Student: The target is BH0430, a protein from Halalkalibacterium halodurans, and its site is a patch of loops and helices. The binder is a nanobody, numbered sequentially along its chain.

Target: MTTIIFDMDGTLFQTDSVLEGALEKTFDYLRQTDRWQGETPIEQYLAILGAPMHVVWETIMPSASHEERQVADQAFWDFLLEEIRLDHGKLYPNVGKTLEELYQLGYDLYVASNGFMRYLQAIVDHYGFTSYLKDIYGADRFETASKTELVAKLVRDYRIEGGVMVGDRSSDLTAGADAKLVTIGCLYGYGTKDELDSADVLVEDISEIRSIVSQRLENHQKR

Starting binder: ELQLVESGGGLVQAGGSLTVSCAASGRILSIDSSGWSRQAPGKERELVAVITRNGVTTYADTVKGRFTISRDNAKNTLYLQMNSLKPEDTAMYYCAALEGPLSPREYWGQGTQVTVSG

Backbone model:
Amino acid sequence: MTTIIFDMDGTLFQTDSVLEGALEKTFDYLRQTDRWQGETPIEQYLAILGAPMHVVWETIMPSASHEERQVADQAFWDFLLEEIRLDHGKLYPNVGKTLEELYQLGYDLYVASNGFMRYLQAIVDHYGFTSYLKDIYGADRFETASKTELVAKLVRDYRIEGGVMVGDRSSDLTAGADAKLVTIGCLYGYGTKDELDSADVLVEDISEIRSIVSQRLENHQKR
Amino acid sequence: ELQLVESGGGLVQAGGSLTVSCAASGRILSIDSSGWSRQAPGKERELVAVITRNGVTTYADTVKGRFTISRDNAKNTLYLQMNSLKPEDTAMYYCAALEGPLSPREYWGQGTQVTVSG
């Protein structure tokens, strides 16, 4: 039976669903501990949406010391993981059902993500995917410099001979193609259609991948 | 791998202008944000300017109104136009491509020196 590797953000999980709530709780904490005065800088945050959190802290807390920003960052992480555990995050439609179906059909399922392991693990634990997944490869788990290296390591570690890479960004498609995987681009995620031009197949809903995977992997195995 | 190479640094008189640029080996639009940081001698690195993939820009207060970040997607090049330069702007300037809020992945160049005399 064959392998399916998923990205997390923009493919399975709606990352933006937890960020504002975590930020608001962070600034509530900072106010309660006399580390911040005034409103949560939501407008400034939305202006830089998508930047790494350390850049966000430098942008929205420009007068804060490094130590003060580290306090904010630690609080943000605690609240982010809490938002996930409190079910304030959202999967994309049909993700849970699709993963369960693929698992029951005997596919080996993996996650390969540029996200931190603690974030990925919290999602997987909360939504009950732990038993469906063979492993989770996050960006801070190994000394890899890119999604391409991360996926190559995953393929090597598990001796994967053919499979599918599913993602919503060009880094997913590049990583999959370099690893000689069939690539599926998710139009519903964060990437643009132009960004996903190189995918072998494009989908508008993750439920579409079951038939694509069985057809594509059967043909690949017969080669 | 996305690789970043800065250029255009040099010596300039106070009040002058300089543009530094950053050539990327891949599609810079495929990264959620990109930006410039600087590090003056004996100081911590500080954020200077960021541009998101949607084109929204933000600036450190110390450079707001004097510096402009821009991006040429066809050339995979990021720019920082620096006007009204001051001796305090003297620093090594670093280009970055930044993956997203919950990722440790960042790609940094090796920097280009800007020295403001005068």
């Amino acid at each position: 039976m064959t392998t399916i590797i998923f990205d997390m953000d923009g493919t399975l999980f709606q990352t933006d669903s937890v960020l504002e709530g975590a930020l608001e709780k962070t600034f509530d904490y900072l106010r309660q501990t006399d580390r911040w005065q005034g409103e949560t800088p939501i407008e400034q945050y939305l202006a830089i949406l998508g930047a790494p959190m350390h850049v966000v802290w430098e942008t929205i807390m420009p007068s804060a010391s490094h130590e003060e920003r580290q306090v904010a960052d630690q609080a943000f992480w605690d609240f982010l993981l809490e938002e996930i555990r409190l079910d304030h995050g959202k999967l994309y439609p049909n993700v849970g059902k699709t993963l369960e179906e693929l698992y029951q059909l005997g596919y080996d399922l993996y996650v390969a993500s540029n996200g931190f392991m603690r974030y990925l693990q919290a999602i997987v634990d909360h939504y009950g995917f732990t038993s469906y997944l063979k492993d989770i490869y996050g960006a801070d788990r190994f000394e890899t410099a890119s999604k391409t290296e991360l996926v190559a390591k995953l393929v090597r570690d598990y001796r994967i001979e053919g499979g599918v890479m599913v993602g919503d960004r060009s880094s997913d498609l590049t990583a999959g193609a370099d690893a000689k995987l069939v690539t599926i681009g998710c139009l519903y995620g964060y990437g643009t259609k132009d960004e996903l031009d190189s995918a072998d197949v494009l989908v508008e809903d993750i439920s579409e991948i079951r038939s694509i995977v069985s057809q594509r992997l059967e043909n690949h195995q017969k080669r | 791998e996305l690789q970043l190479v800065e250029s255009g640094g040099g010596l300039v008189q106070a009040g002058g202008s300089l543009t530094v640029s950053c050539a990327a080996s891949g599609r810079i639009l495929s990264i959620d944000s990109s930006g410039w940081s600087r590090q003056a001698p004996g100081k911590e690195r500080e954020l200077v300017a960021v541009i998101t993939r949607n084109g929204v820009t933000t600036y450190a207060d110390t450079v707001k109104g004097r510096f402009t970040i821009s991006r040429d997607n066809a050339k995979n090049t990021l720019y920082l136009q620096m006007n009204s330069l001051k001796p305090e702007d003297t620093a090594m300037y670093y280009c970055a491509a930044l993956e997203g809020p919950l990722s440790p992945r960042e790609y940094w160049g090796q920097g280009t020196q800007v020295t403001v005399s005068g």

Tutor: All structures and outcomes here are computed predictions, with no binding measurements behind them.

Student: What do S30R in the binder's CDR1 and P101Q and L102N in CDR3 do?

Tutor: Computed binding goes down sharply, and the mutant cannot be placed reliably. Binder L102 originally sits against target L19, W77, L80 and Y119. Polar asparagine probably suits that hydrophobic pocket poorly, though the other mutations may contribute.

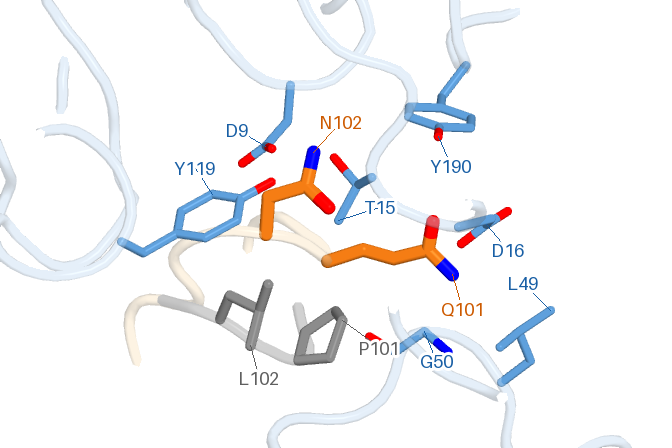
L102N and P101Q are overlaid on the starting pose near target T15, G50 and Y119, with old side chains gray, new ones orange and target residues blue. The close-ups each come from a single predicted structure, whose polar contacts are dashed; some don't hold up in repeat predictions, and the text doesn't count them.

Student: What about V56N in CDR2?

Tutor: Predicted binding is improved, and this becomes the working design. Valine rests against target A47, whereas asparagine hydrogen-bonds to its backbone, plausibly a better use of an accessible polar group.

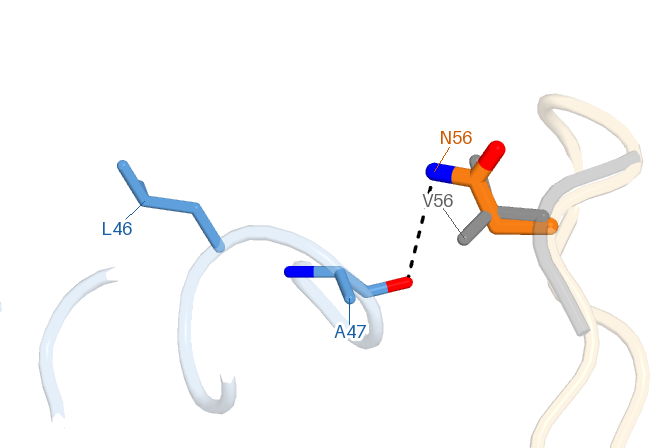
V56N is shown beside target L46 and A47.

Student: And L29S and S33A in CDR1, with N54F in CDR2?

Tutor: This mutant comes out ahead in the prediction and is carried forward. Alanine keeps serine's contact with target A51, while positions 29 and 54 have no lasting partner before or after. Binder L47 gains a backbone hydrogen bond to target E58, so the benefit may be indirect.

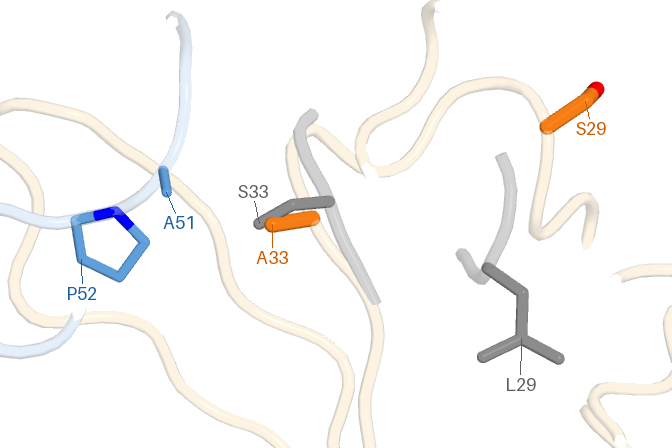
S33A and L29S appear with target A51 and P52.

Student: How do S30D, N56S and T58V fare?

Tutor: Predicted binding is essentially unchanged, so they are not kept. Aspartate preserves hydrogen bonds to target R169 and S170, despite the like charge of nearby E195. In CDR2, valine covers target I48 and T59 as threonine does, suggesting the hydroxyl is dispensable.

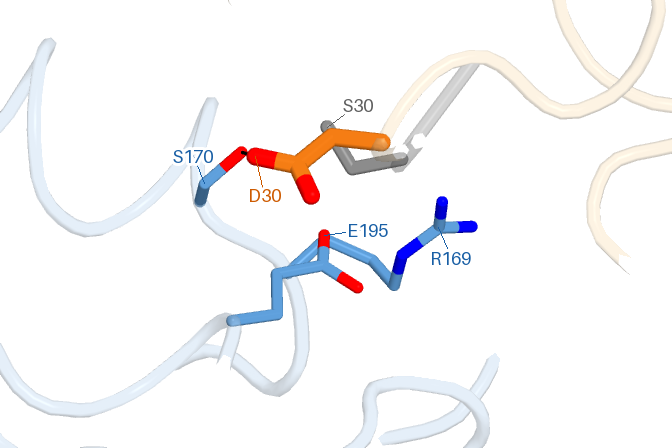
S30D is shown among target R169, S170 and E195.

Student: Suppose we combine S30W, R53D and R105Y, one in each CDR?

Tutor: The modelled interface deteriorates. Tryptophan loses serine's hydrogen bonds. Tyrosine retains a bond to target T144 but drops arginine's bonds to N114 and the target backbone. These losses may outweigh the new salt bridge from binder D53 to target R169.

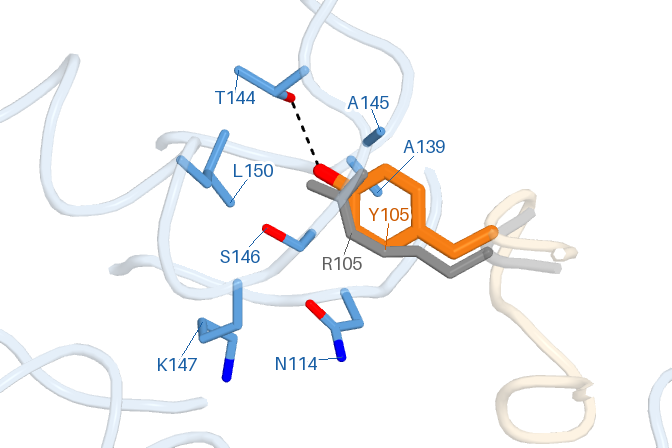
R105Y appears beside target N114, T144 and S146.

Student: What happens with T52S in CDR2, plus L98M and P104N in CDR3?

Tutor: Computed binding goes down. Serine only grazes target I48, where threonine sits snugly, and asparagine keeps target F116 but loses proline's contacts with A139 and D140. Methionine still meets target P52. Thinner packing may be responsible, along with binder L102's lost backbone bond to target F116.

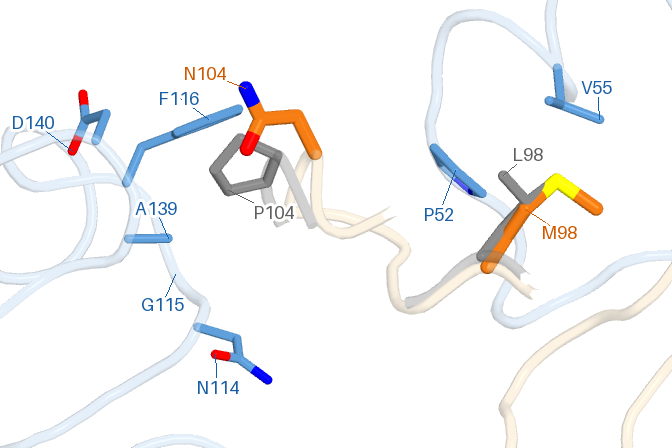
P104N and L98M are shown with target P52, F116, A139 and D140.

Student: And G100Q alone, in CDR3?

Tutor: It is predicted to be harmful. Glycine just brushes target G50, A51 and P52, while glutamine hydrogen-bonds to target D9 and touches N114. However, binder P101 loses target L19 and binder L47 loses its bond to target E58, suggesting that accommodating a side chain shifts the nanobody.

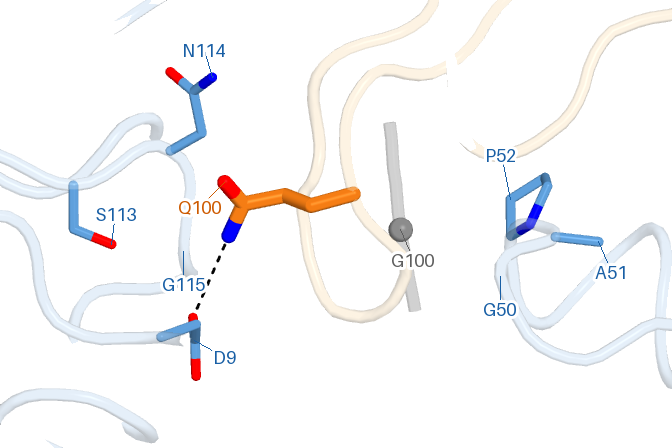
G100Q is shown near target D9, G50 and N114.

Student: What about S30G with R105L?

Tutor: Predicted binding is reduced. Leucine still lies against target N114 and A139, but its hydrocarbon side chain cannot replace arginine's hydrogen bonds. Glycine also gives up target S170 and E195, so either mutation could carry the cost.

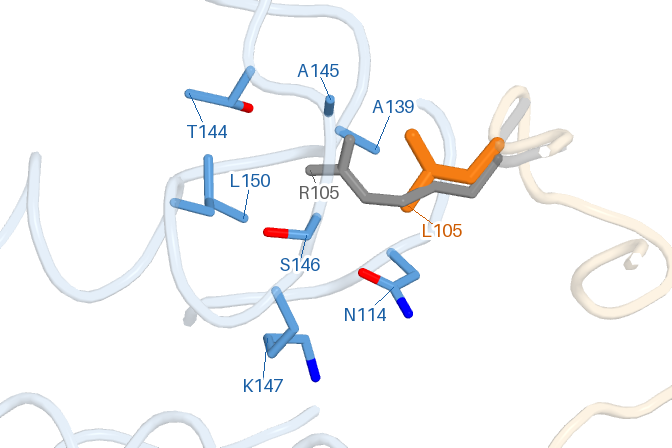
R105L appears among target N114, A139 and A145.

Student: How does G100L do with E106Y, also in CDR3?

Tutor: It comes out far behind in the prediction, with no dependable pose to interpret. Leucine may crowd the space around glycine, and tyrosine replaces a glutamate that hydrogen-bonds to target H54.

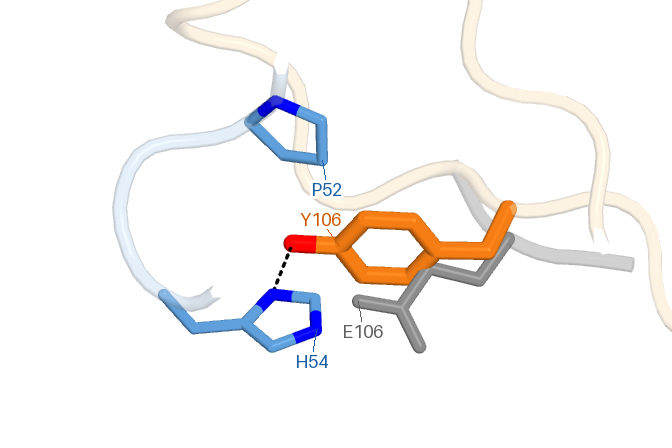
E106Y is shown with target P52 and H54.

Student: And G100R by itself?

Tutor: Computed binding goes down steeply. Arginine reaches the backbone of target D9 but brings its positive charge near target R169. The same neighboring contacts vanish as with glutamine, so repulsion probably adds to crowding.

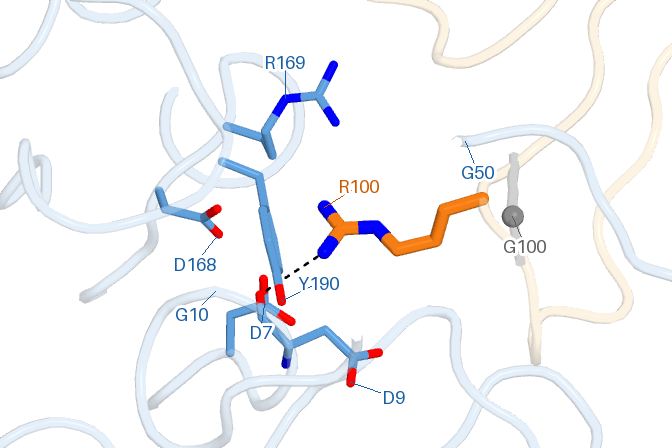
G100R appears near target D9 and R169.

Student: What do P101Y and S103Y do to CDR3?

Tutor: The modelled interface deteriorates badly. Position 101 leaves target L19 and M53 for Y190, while position 103 trades its hydrogen bond to the target's N114 backbone for contact with W77 and F116. Contacts change outside CDR3 too, suggesting the bulky rings force a different fit.

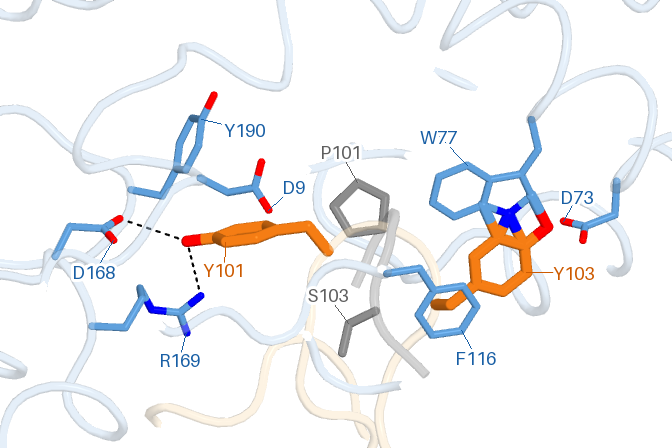
P101Y and S103Y are shown with target W77, F116 and Y190.

Student: What about L98Y and E99H, earlier in that loop?

Tutor: Computed binding goes up, and both join the working design. Tyrosine keeps leucine's contact with target P52 and extends to V55. Histidine lies against target N114 and hydrogen-bonds to it, where glutamate hardly reaches. Both rings plausibly fill available space, but their contributions cannot be separated.

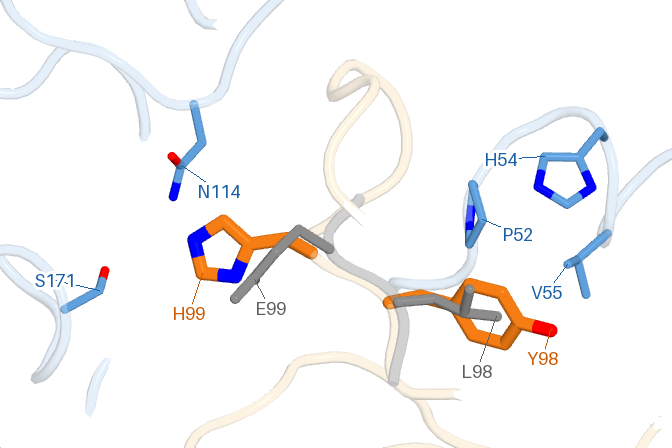
L98Y and E99H appear beside target P52, V55 and N114.

Student: And P104A?

Tutor: It is predicted to be harmless, but is not adopted. Alanine retains proline's contacts with target F116, A139 and D140. It adds a backbone bond to target N114 while binder L102 loses its own to F116, perhaps an even exchange.

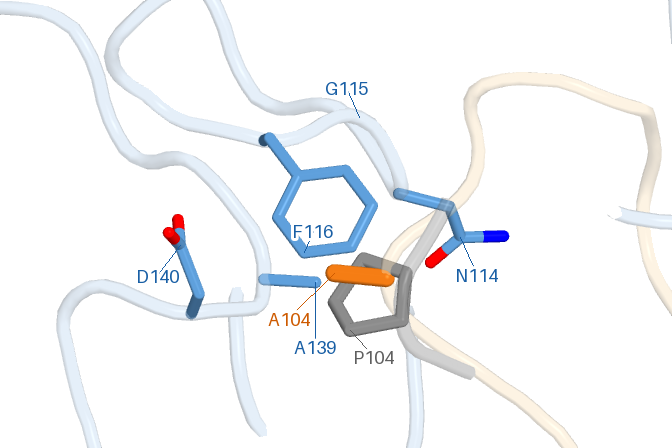
P104A is shown among target N114, F116, A139 and D140.

Student: What if S30D and T58V are paired with P101S?

Tutor: Predicted binding is about the same, and the working design stands. D30 and V58 largely preserve existing contacts. Proline here touches target G50, whereas serine bonds to the target backbone at A51 and M53. Those bonds may only repay the cost of shedding water or loosening the loop.

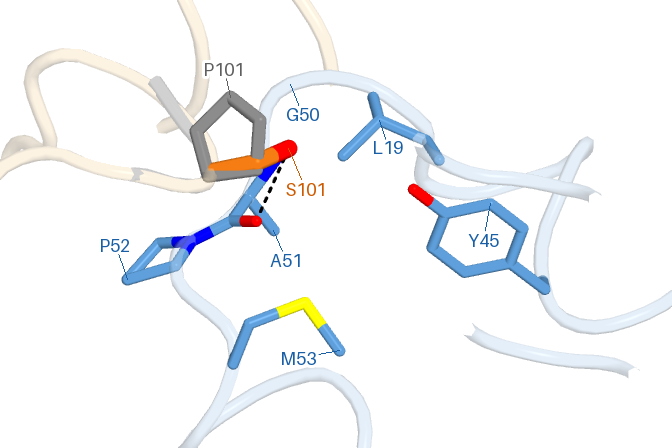
P101S appears with target G50, A51 and M53.

Student: How about R27N in CDR1, with P101I and E106H?

Tutor: That mutant comes out behind in the prediction. Isoleucine touches more of the target, including L19, Y45 and M53, but histidine loses glutamate's hydrogen bond to target H54. Position 27 swaps its bond to the target's D194 backbone for one to S170. The extra packing apparently cannot compensate.

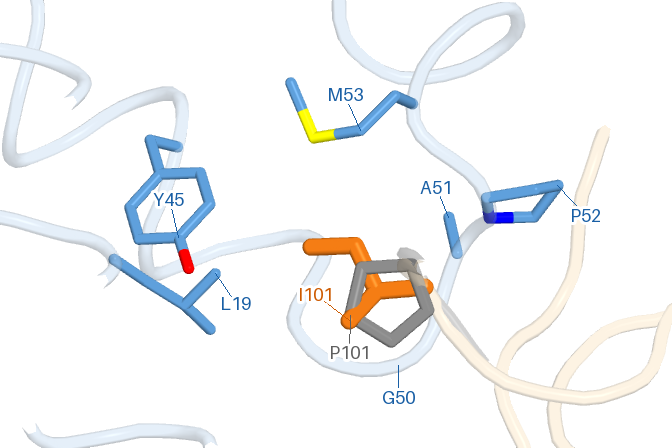
P101I is shown near target L19, Y45 and M53.

Student: What follows from T52L and L102G?

Tutor: Predicted binding is greatly reduced. Position 52 still touches target I48. Glycine keeps the backbone bond to target F116 but vacates the pocket formed by L19, W77, L80 and Y119. Lost hydrophobic burial is the likeliest cause, though L102G is not seen alone.

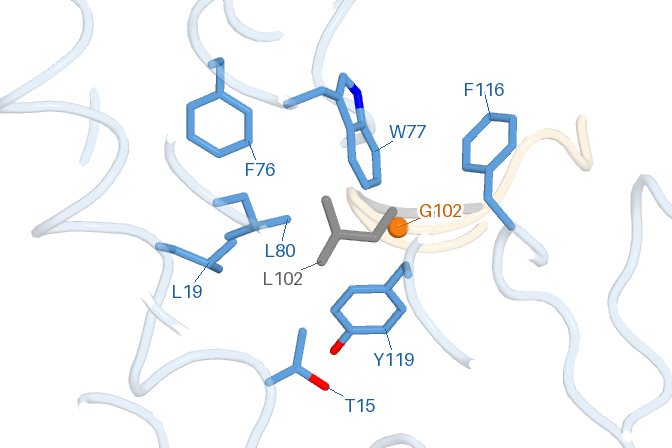
L102G appears with target L19, W77, L80 and Y119.

Student: And G100W with Y107M in CDR3?

Tutor: Computed binding goes down. Tryptophan contacts target D9, T15, G50 and Y190, but glycine's backbone bond to G50, present in this working design, disappears. Methionine also loses tyrosine's bond to the target's A145 backbone. Added bulk seems a poor substitute for those bonds.

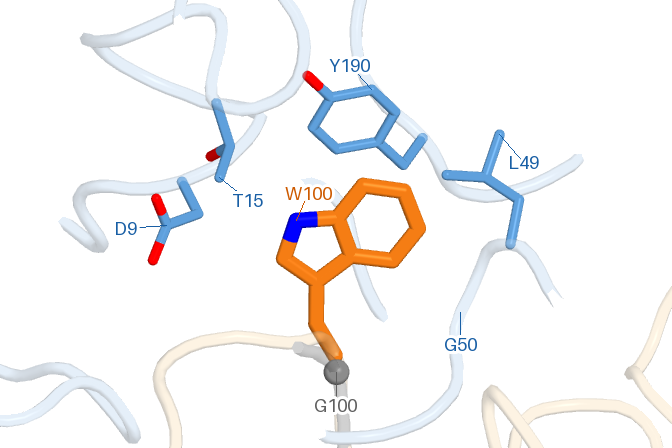
G100W is shown among target D9, T15, G50 and Y190.

Student: Which design is best overall?

Tutor: The one carrying L29S, S33A, N54F, V56N, L98Y and E99H. It comes out far ahead of the start in the prediction, with a confidently modelled interface.

Final binder: ELQLVESGGGLVQAGGSLTVSCAASGRISSIDASGWSRQAPGKERELVAVITRFGNTTYADTVKGRFTISRDNAKNTLYLQMNSLKPEDTAMYYCAAYHGPLSPREYWGQGTQVTVSG

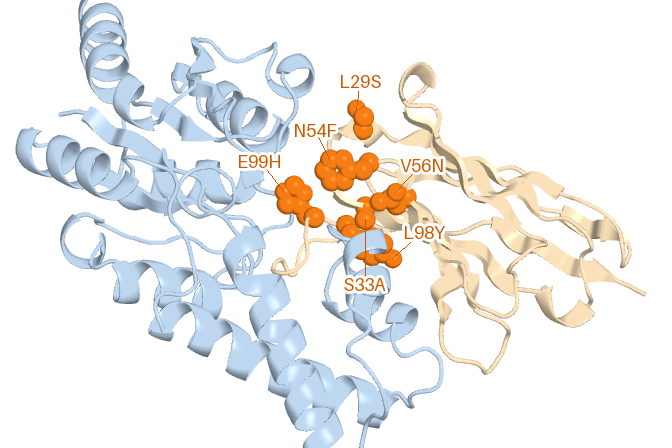
The whole final complex is shown with the target pale blue, the binder pale orange and side chains that differ from the start as orange spheres.

Student: So what does this target want from a binder?

Tutor: The predictions favor a CDR3 with a hydrophobic side chain, leucine here, at 102 in the target's L19, W77, L80 and Y119 pocket. Around it they favor glycine at 100 and hydrogen-bonding side chains: binder S103 and R105 toward target N114, and binder E106 toward target H54. Tyrosine at 98 and histidine at 99 help as a pair, while 104 accepts compact proline or alanine.

Outside CDR3, they favor asparagine over valine at 56, and the best model keeps binder D32 paired with target R169 and binder T52 and T58 against target I48. They disfavor side chains at 100, especially arginine. With less certainty, because the mutations come in groups, they also disfavor a polar or missing side chain at 102, large rings at both 101 and 103, and trading away the hydrogen bonds at 105 and 106.